# Side-chain replacements in a nanobody against a Bacteroidota HMA domain-containing protein

Target, an HMA domain-containing protein from Bacteroidota: MAQQIKLKTNVKCGACVTAITPAMNALNASHWEVDLKSPDRILTVEGETAAAEIMAALEKSGYKGESI

Starting nanobody binder (both chains are numbered sequentially): QVQLVESGGGSVQAGGSLRLSCAASGTVDSIVVMGWFRQAPGKEREGVAALLVDGGITYYADSVKGRFTVSLDNAKNTVYLQMNSLKPEDTALYYCAAALTFRSRPLRPSSYDYWGQGTQVTVSA

Modelled complex:
Amino acid sequence: MAQQIKLKTNVKCGACVTAITPAMNALNASHWEVDLKSPDRILTVEGETAAAEIMAALEKSGYKGESI
Amino acid sequence: QVQLVESGGGSVQAGGSLRLSCAASGTVDSIVVMGWFRQAPGKEREGVAALLVDGGITYYADSVKGRFTVSLDNAKNTVYLQMNSLKPEDTALYYCAAALTFRSRPLRPSSYDYWGQGTQVTVSA
Repeated sequence: MAQQIKLKTNVKCGACVTAITPAMNALNASHWEVDLKSPDRILTVEGETAAAEIMAALEKSGYKGESI
Repeated sequence: QVQLVESGGGSVQAGGSLRLSCAASGTVDSIVVMGWFRQAPGKEREGVAALLVDGGITYYADSVKGRFTVSLDNAKNTVYLQMNSLKPEDTALYYCAAALTFRSRPLRPSSYDYWGQGTQVTVSA
């Protein structure tokens, strides 16, 4: 069963999405998505990736995530 | 709540060019990504190109890089696919698609919420 993790983020735009993509694609995740229209910019990740790994991937790219 | 209408398909000889258009209507400010897909008879629908509305970042399938260009006219809510150096292998029904959230694989059909009915492109040898 795939696990789904949601984080609040400061990913604000399309260029921000491009910036996080290399680090996010390096995670052991089957899928990830960002709701760019929401106030919290929710990042959803599916797969066997821990929240701490996702937060580290965002920080490596210059962004921040907070577990919900 | 999003409707997509493709146009610009047709027949052309190999080496020729076509420009496809996809006009979006309805709740268009919710659209985050627009994409082009194609399906040849007996094959699965495959991603061709995609464009992130904010910032204009583009994605291309390896088979079309350098030949196809996706672009957006925000004022008209219309995405274009300029197809140059066409090959018989490009023959397919071309679909426009729209997504309301960014998903990690923008050239996969599962990343999209709305679809057009398609426009036929036929490339003769």

All structures and binding outcomes here are computed predictions, not experimental measurements.

## Step 1: threonine 101 to isoleucine

Replacing threonine 101 with isoleucine in the binder's CDR3 outperforms the starting design in silico by a wide margin. Thr101 rests against target Glu33, while Ile101 also reaches Asp35. The larger, nonpolar side chain probably covers more of this target strand. This design becomes the baseline.

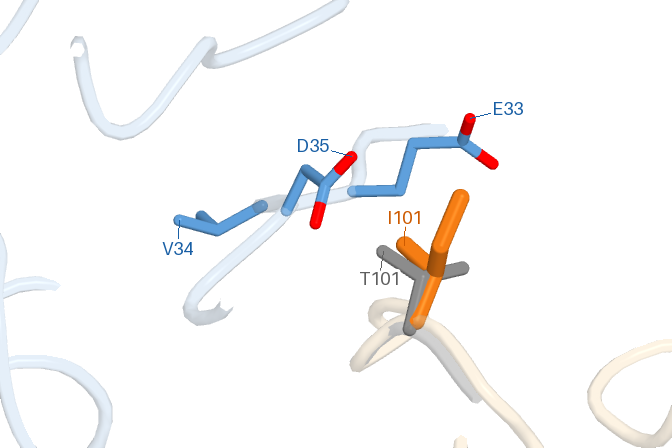
Thr101 to Ile beside target Glu33, Val34 and Asp35, with the old side chain gray, the new one orange and the target blue. Here and below, any dashes link polar atoms that lie close in one sampled model; the text goes by what most predictions agree on, which may be fewer bonds.

## Step 2: phenylalanine 102 to tryptophan, serine 104 to glycine

Changing phenylalanine 102 to tryptophan and serine 104 to glycine, both in CDR3, underperforms in silico. Trp102 retains packing on target Val17 and Trp32 and backbone pairing with Val34, adding a hydrogen bond to Thr21. Gly104 gives up serine's packing and hydrogen bonds with target Trp32, bonding instead to Asn25. Losing that anchor may outweigh the gains, and the baseline stands.

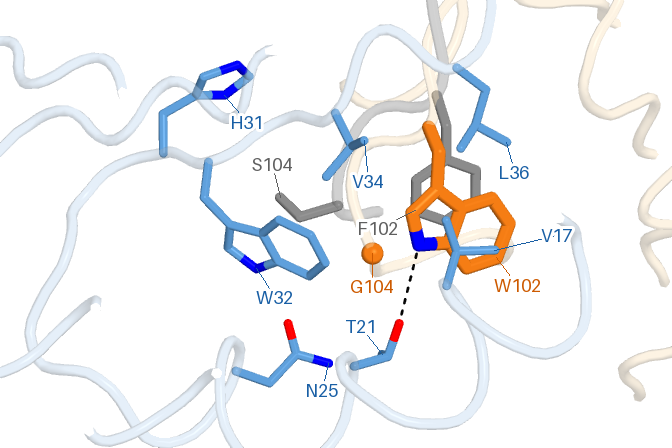
Phe102 to Trp and Ser104 to Gly near target Val17, Thr21, Asn25 and Trp32.

## Step 3: aspartate 29 to isoleucine, phenylalanine 102 to tryptophan

Aspartate 29 to isoleucine in CDR1, with phenylalanine 102 to tryptophan, underperforms the baseline in silico. Ile29 preserves the backbone hydrogen bond to target Lys37, and Trp102 keeps phenylalanine's partners. The contacts do not explain the decline, and neither replacement is kept.

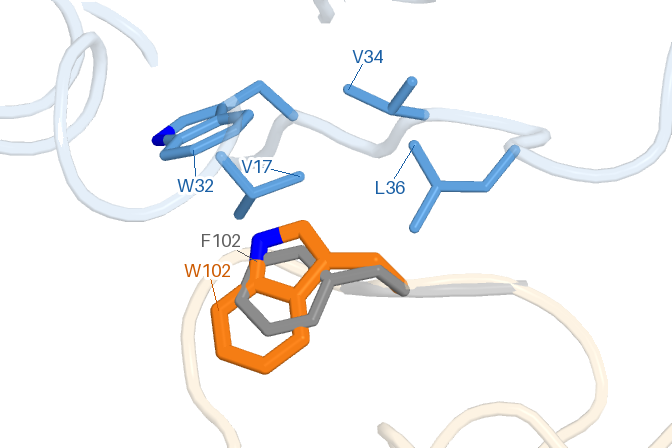
Phe102 to Trp near target Val17, Trp32 and Val34.

## Step 4: serine 104 to valine

On its own, serine 104 to valine underperforms in silico. Val104 still pairs backbones with target Trp32 and adds packing on His31, but lacks serine's hydroxyl bond to the Trp32 backbone. Its branched shape may sit poorly against this strand, and serine stays.

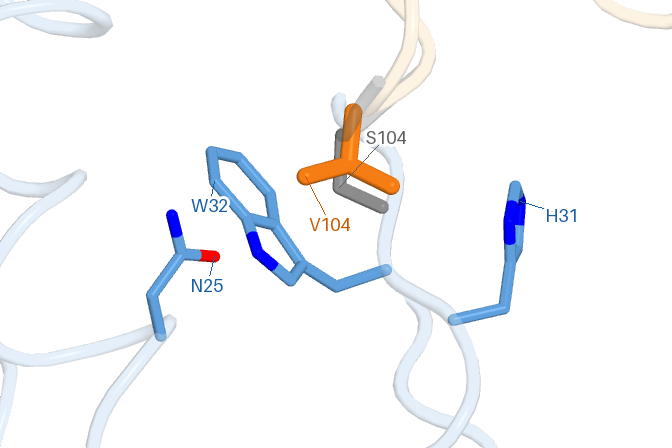
Ser104 to Val beside target Asn25, His31 and Trp32.

## Step 5: aspartate 29 to tryptophan, serine 104 to valine

Combining aspartate 29 to tryptophan with serine 104 to valine underperforms heavily in silico and is discarded. No reliable binding arrangement emerges, so their contacts with target Lys37 and Trp32 cannot be assessed. Valine alone costs less, suggesting that the bulky Trp29 adds to the damage.

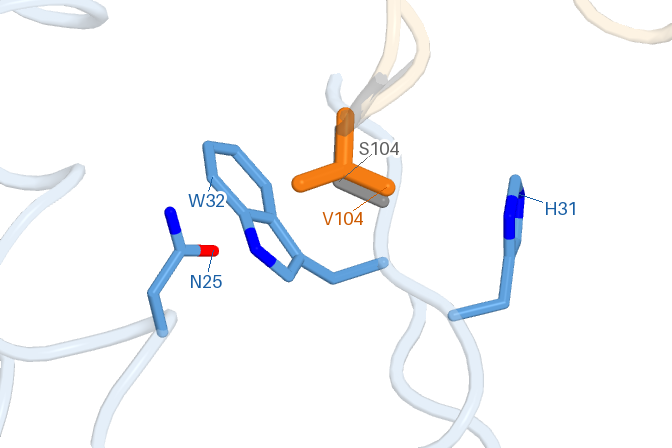
Ser104 to Val near target His31 and Trp32.

## Step 6: isoleucine 31 to asparagine, tyrosine 59 to phenylalanine

With isoleucine 31 to asparagine in CDR1 and tyrosine 59 to phenylalanine in CDR2, the binder underperforms in silico. Position 31 only grazes target Lys37 either way. Phe59 loses tyrosine's faint contact with target Thr18, while binder Ile57 gains packing on target Ala15. These peripheral shifts offer no clear explanation, and the baseline holds.

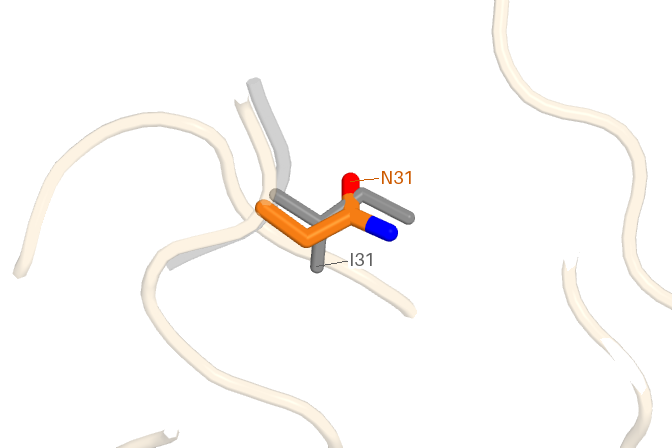
Ile31 to Asn, with no target residue near enough to draw.

## Step 7: serine 30 to leucine, aspartate 54 to glutamine

Serine 30 to leucine in CDR1, together with aspartate 54 to glutamine in CDR2, underperforms in silico. Binder position 30 remains marginal to target Lys37. Gln54 still lies against target Cys13 but loses aspartate's hydrogen bond to the Gly14 backbone. A short acidic side chain may suit this helix start better, and both replacements are dropped.

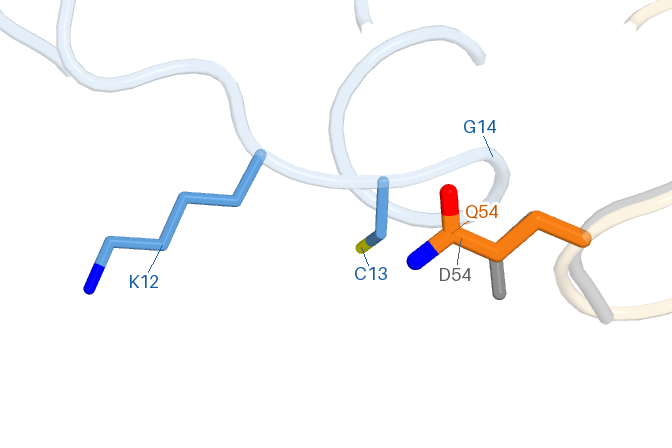
Asp54 to Gln beside target Lys12, Cys13 and Gly14.

## Step 8: serine 30 to arginine, serine 104 to methionine

The pair serine 30 to arginine and serine 104 to methionine outperforms the baseline in silico, and both carry forward. Binder Arg30 only brushes target Lys37, as serine does. Met104 trades the hydroxyl bond for packing on target His31, keeping its packing and backbone pairing with Trp32. Valine has the same partners, so methionine's flexible, unbranched shape may matter, although Arg30 could also contribute.

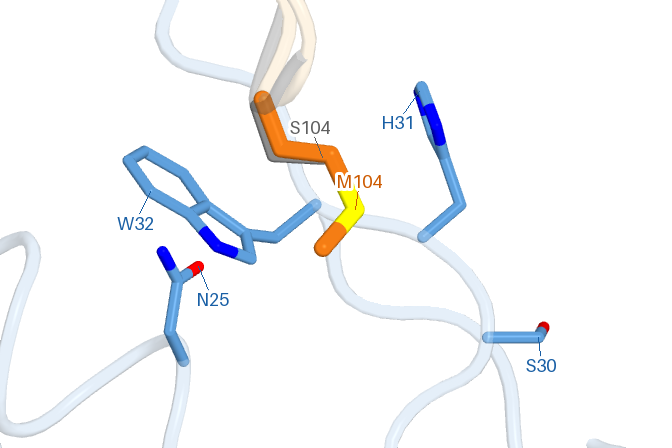
Ser104 to Met near target Asn25, Ser30, His31 and Trp32.

## Step 9: phenylalanine 102 to leucine

In silico, phenylalanine 102 to leucine underperforms severely. Phe102 packs against target Val17 and Trp32, whereas the leucine variant has no dependable docked position. Leucine is also hydrophobic, so the site probably needs the size and flat face of the ring. Phenylalanine remains.

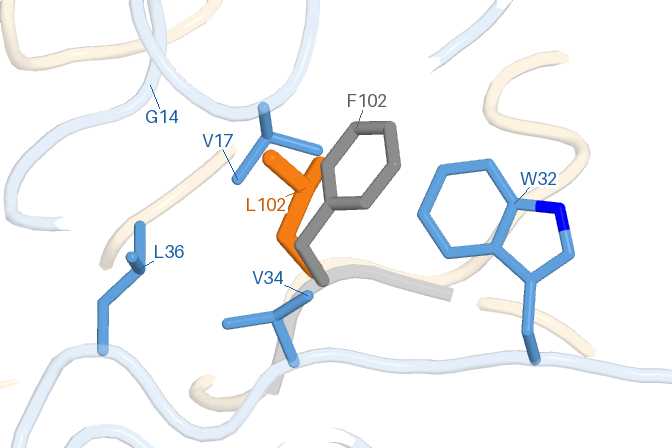
Phe102 to Leu among target Val17, Trp32, Val34 and Leu36.

## Step 10: leucine 52 to isoleucine, aspartate 54 to leucine

Two CDR2 replacements, leucine 52 to isoleucine and aspartate 54 to leucine, together underperform in silico. Ile52 preserves packing on target Gly14. Leu54 pairs backbones with Gly14 but loses aspartate's side-chain hydrogen bond and its packing on target Cys13 and Gly14. Those losses are a plausible cause, and the baseline is unchanged.

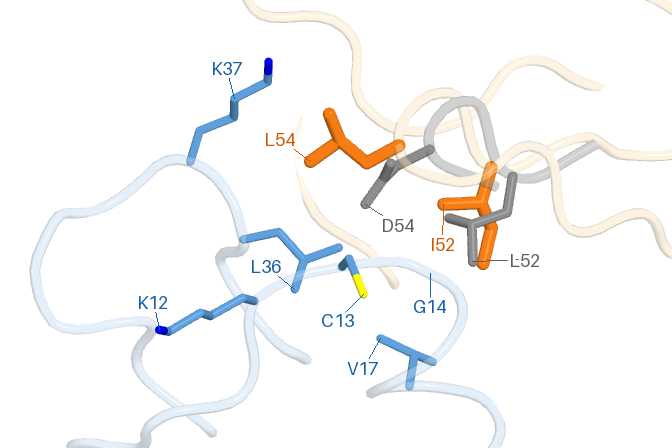
Leu52 to Ile and Asp54 to Leu near target Cys13, Gly14 and Val17.

## Step 11: methionine 104 to leucine

Exchanging methionine 104 for leucine underperforms sharply in silico. Met104 lies along target His31 and Trp32, but the leucine variant cannot be placed with confidence. The two residues are similar in size and hydrophobicity, which points to branching as the difficulty. Methionine is retained.

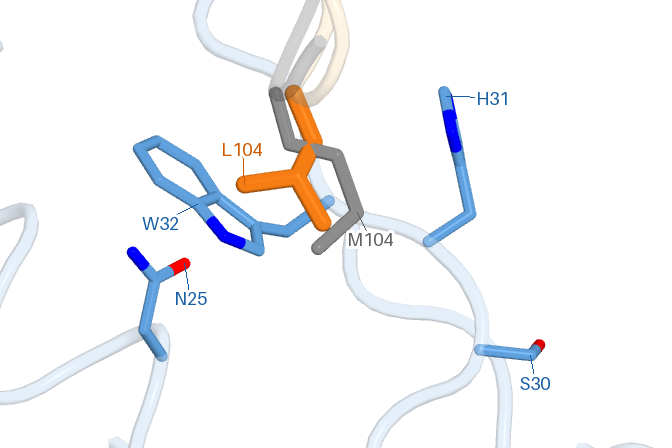
Met104 to Leu beside target His31 and Trp32.

## Step 12: aspartate 54 to tryptophan, phenylalanine 102 to methionine

A design carrying aspartate 54 to tryptophan and phenylalanine 102 to methionine greatly underperforms in silico and is set aside. It removes both the carboxylate at target Gly14 and the ring against Val17 and Trp32, and yields no trustworthy complex. Either change could be responsible.

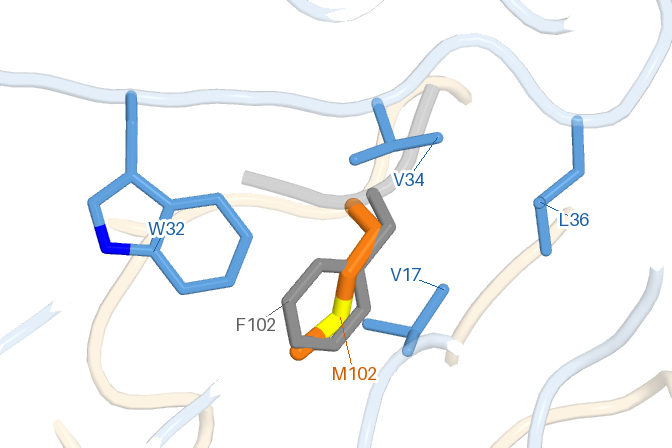
Phe102 to Met near target Val17, Trp32 and Val34.

## Step 13: valine 53 to leucine, isoleucine 57 to glutamine

Valine 53 to leucine with isoleucine 57 to glutamine, both in CDR2, strongly outperforms the baseline in silico and replaces it. Val53 has no consistent target contact, whereas Leu53 pairs backbones with target Gly14. Ile57 packs on Gly14, while Gln57 lies against target Thr18 and hydrogen-bonds to it through its own backbone.

Binder Asp54 exchanges its packing and side-chain bond at Gly14 for backbone pairing. Binder Leu52 gains target Val17, and binder Val32 gains target Leu36. The loop appears to reseat against the helix, though neither replacement can be credited alone.

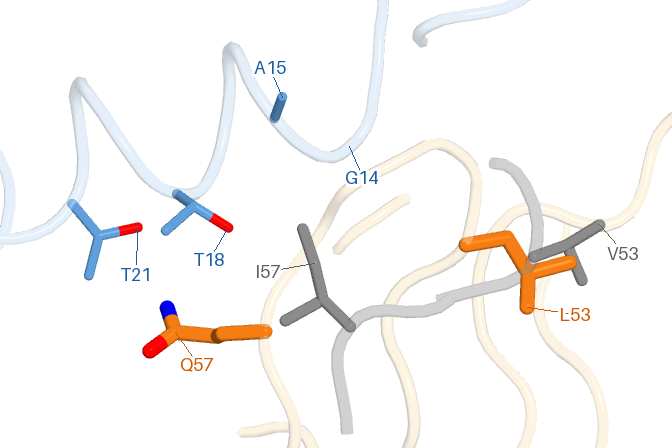
Val53 to Leu and Ile57 to Gln near target Gly14, Ala15 and Thr18.

## Step 14: aspartate 29 to asparagine, phenylalanine 102 to leucine

Pairing aspartate 29 to asparagine with phenylalanine 102 to leucine underperforms by a large margin in silico, so the baseline stays. The prediction is too uncertain to show contacts with target Lys37, Val17 or Trp32. Leu102 alone has the same effect in step 9, so little can be concluded about Asn29.

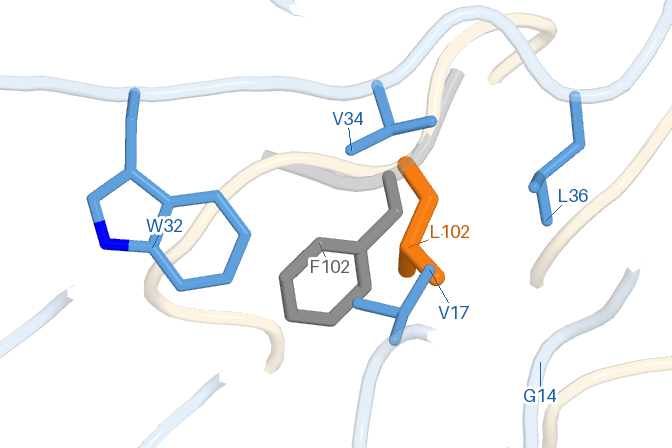
Phe102 to Leu near target Gly14, Val17 and Trp32.

## Step 15: aspartate 54 to serine, glycine 56 to leucine

When CDR2 receives aspartate 54 to serine and glycine 56 to leucine, it underperforms badly in silico. Ser54 bonds to the target Gly14 backbone but loses packing on Cys13 and backbone pairing with Gly14 and Ala15. Leu56 loses glycine's light contact with the helix, and binder Gln57 lets go of target Thr18. The loop may need glycine's flexibility to seat itself, and neither replacement is adopted.

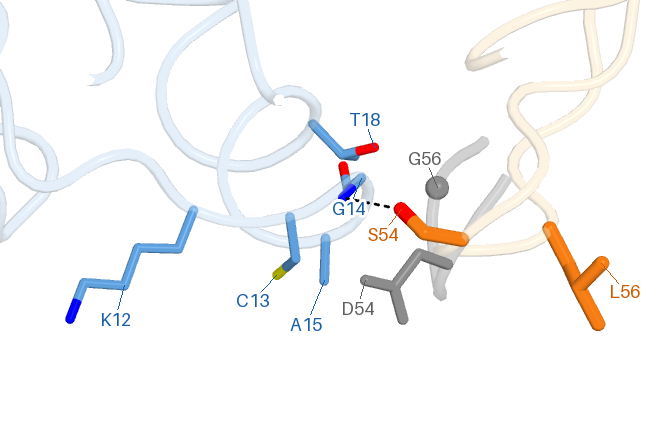
Asp54 to Ser and Gly56 to Leu near target Cys13, Gly14, Ala15 and Thr18.

## Step 16: aspartate 54 to valine, arginine 103 to asparagine

Aspartate 54 to valine plus arginine 103 to asparagine underperforms drastically in silico and is rejected. In the baseline, Asp54 meets target Cys13, Gly14 and Ala15, while Arg103 in CDR3 packs on target His31 and forms a salt bridge with Glu33. Neutral asparagine cannot supply that charge, but with no credible bound structure the two effects remain inseparable.

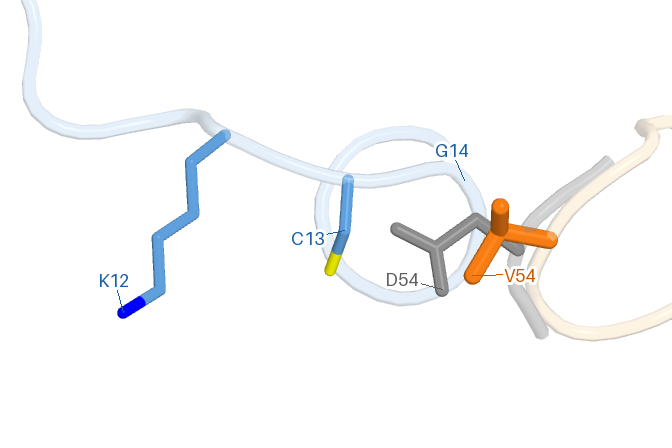
Asp54 to Val, laid onto the earlier design's pose, beside target Lys12, Cys13 and Gly14.

## The resulting design

The best design is the baseline from step 13, carrying Arg30, Leu53, Gln57, Ile101 and Met104. It far outperforms the starting nanobody in silico, and its interface is predicted with confidence.

Final sequence: QVQLVESGGGSVQAGGSLRLSCAASGTVDRIVVMGWFRQAPGKEREGVAALLLDGGQTYYADSVKGRFTVSLDNAKNTVYLQMNSLKPEDTALYYCAAALIFRMRPLRPSSYDYWGQGTQVTVSA

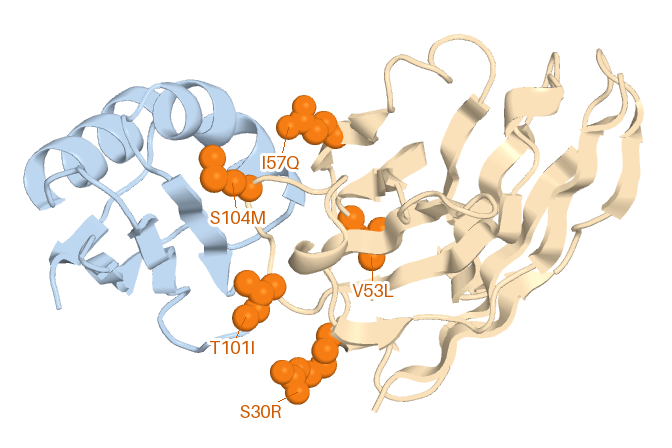
The whole final complex, with the target pale blue, the binder pale orange and side chains that differ from the start as orange spheres.

## What this target wants from a binder

The predictions favor a CDR3 that pairs backbones with target Trp32 and Val34 and covers their strand with well-fitted side chains. Nonpolar Ile101 spans target Glu33 and Asp35, Phe102 sets a ring against Val17 and Trp32, positive Arg103 meets Glu33, and unbranched Met104 lies along His31 and Trp32.

They also favor a CDR2 seated on the target helix from Gly14 to Thr18, with hydrophobic Leu52 packing against it, Leu53 and Asp54 making backbone bonds, a small Gly56, and Gln57 at Thr18. In CDR1, Asp29 and Val32 add contacts with target Lys37.

The clearest replacements to avoid are leucine at binder position 102 and valine or leucine at 104, each unfavorable alone. Every design that replaces Asp29, Asp54, Gly56 or Arg103, or puts tryptophan or methionine at 102, also underperforms in silico, though always alongside a second replacement.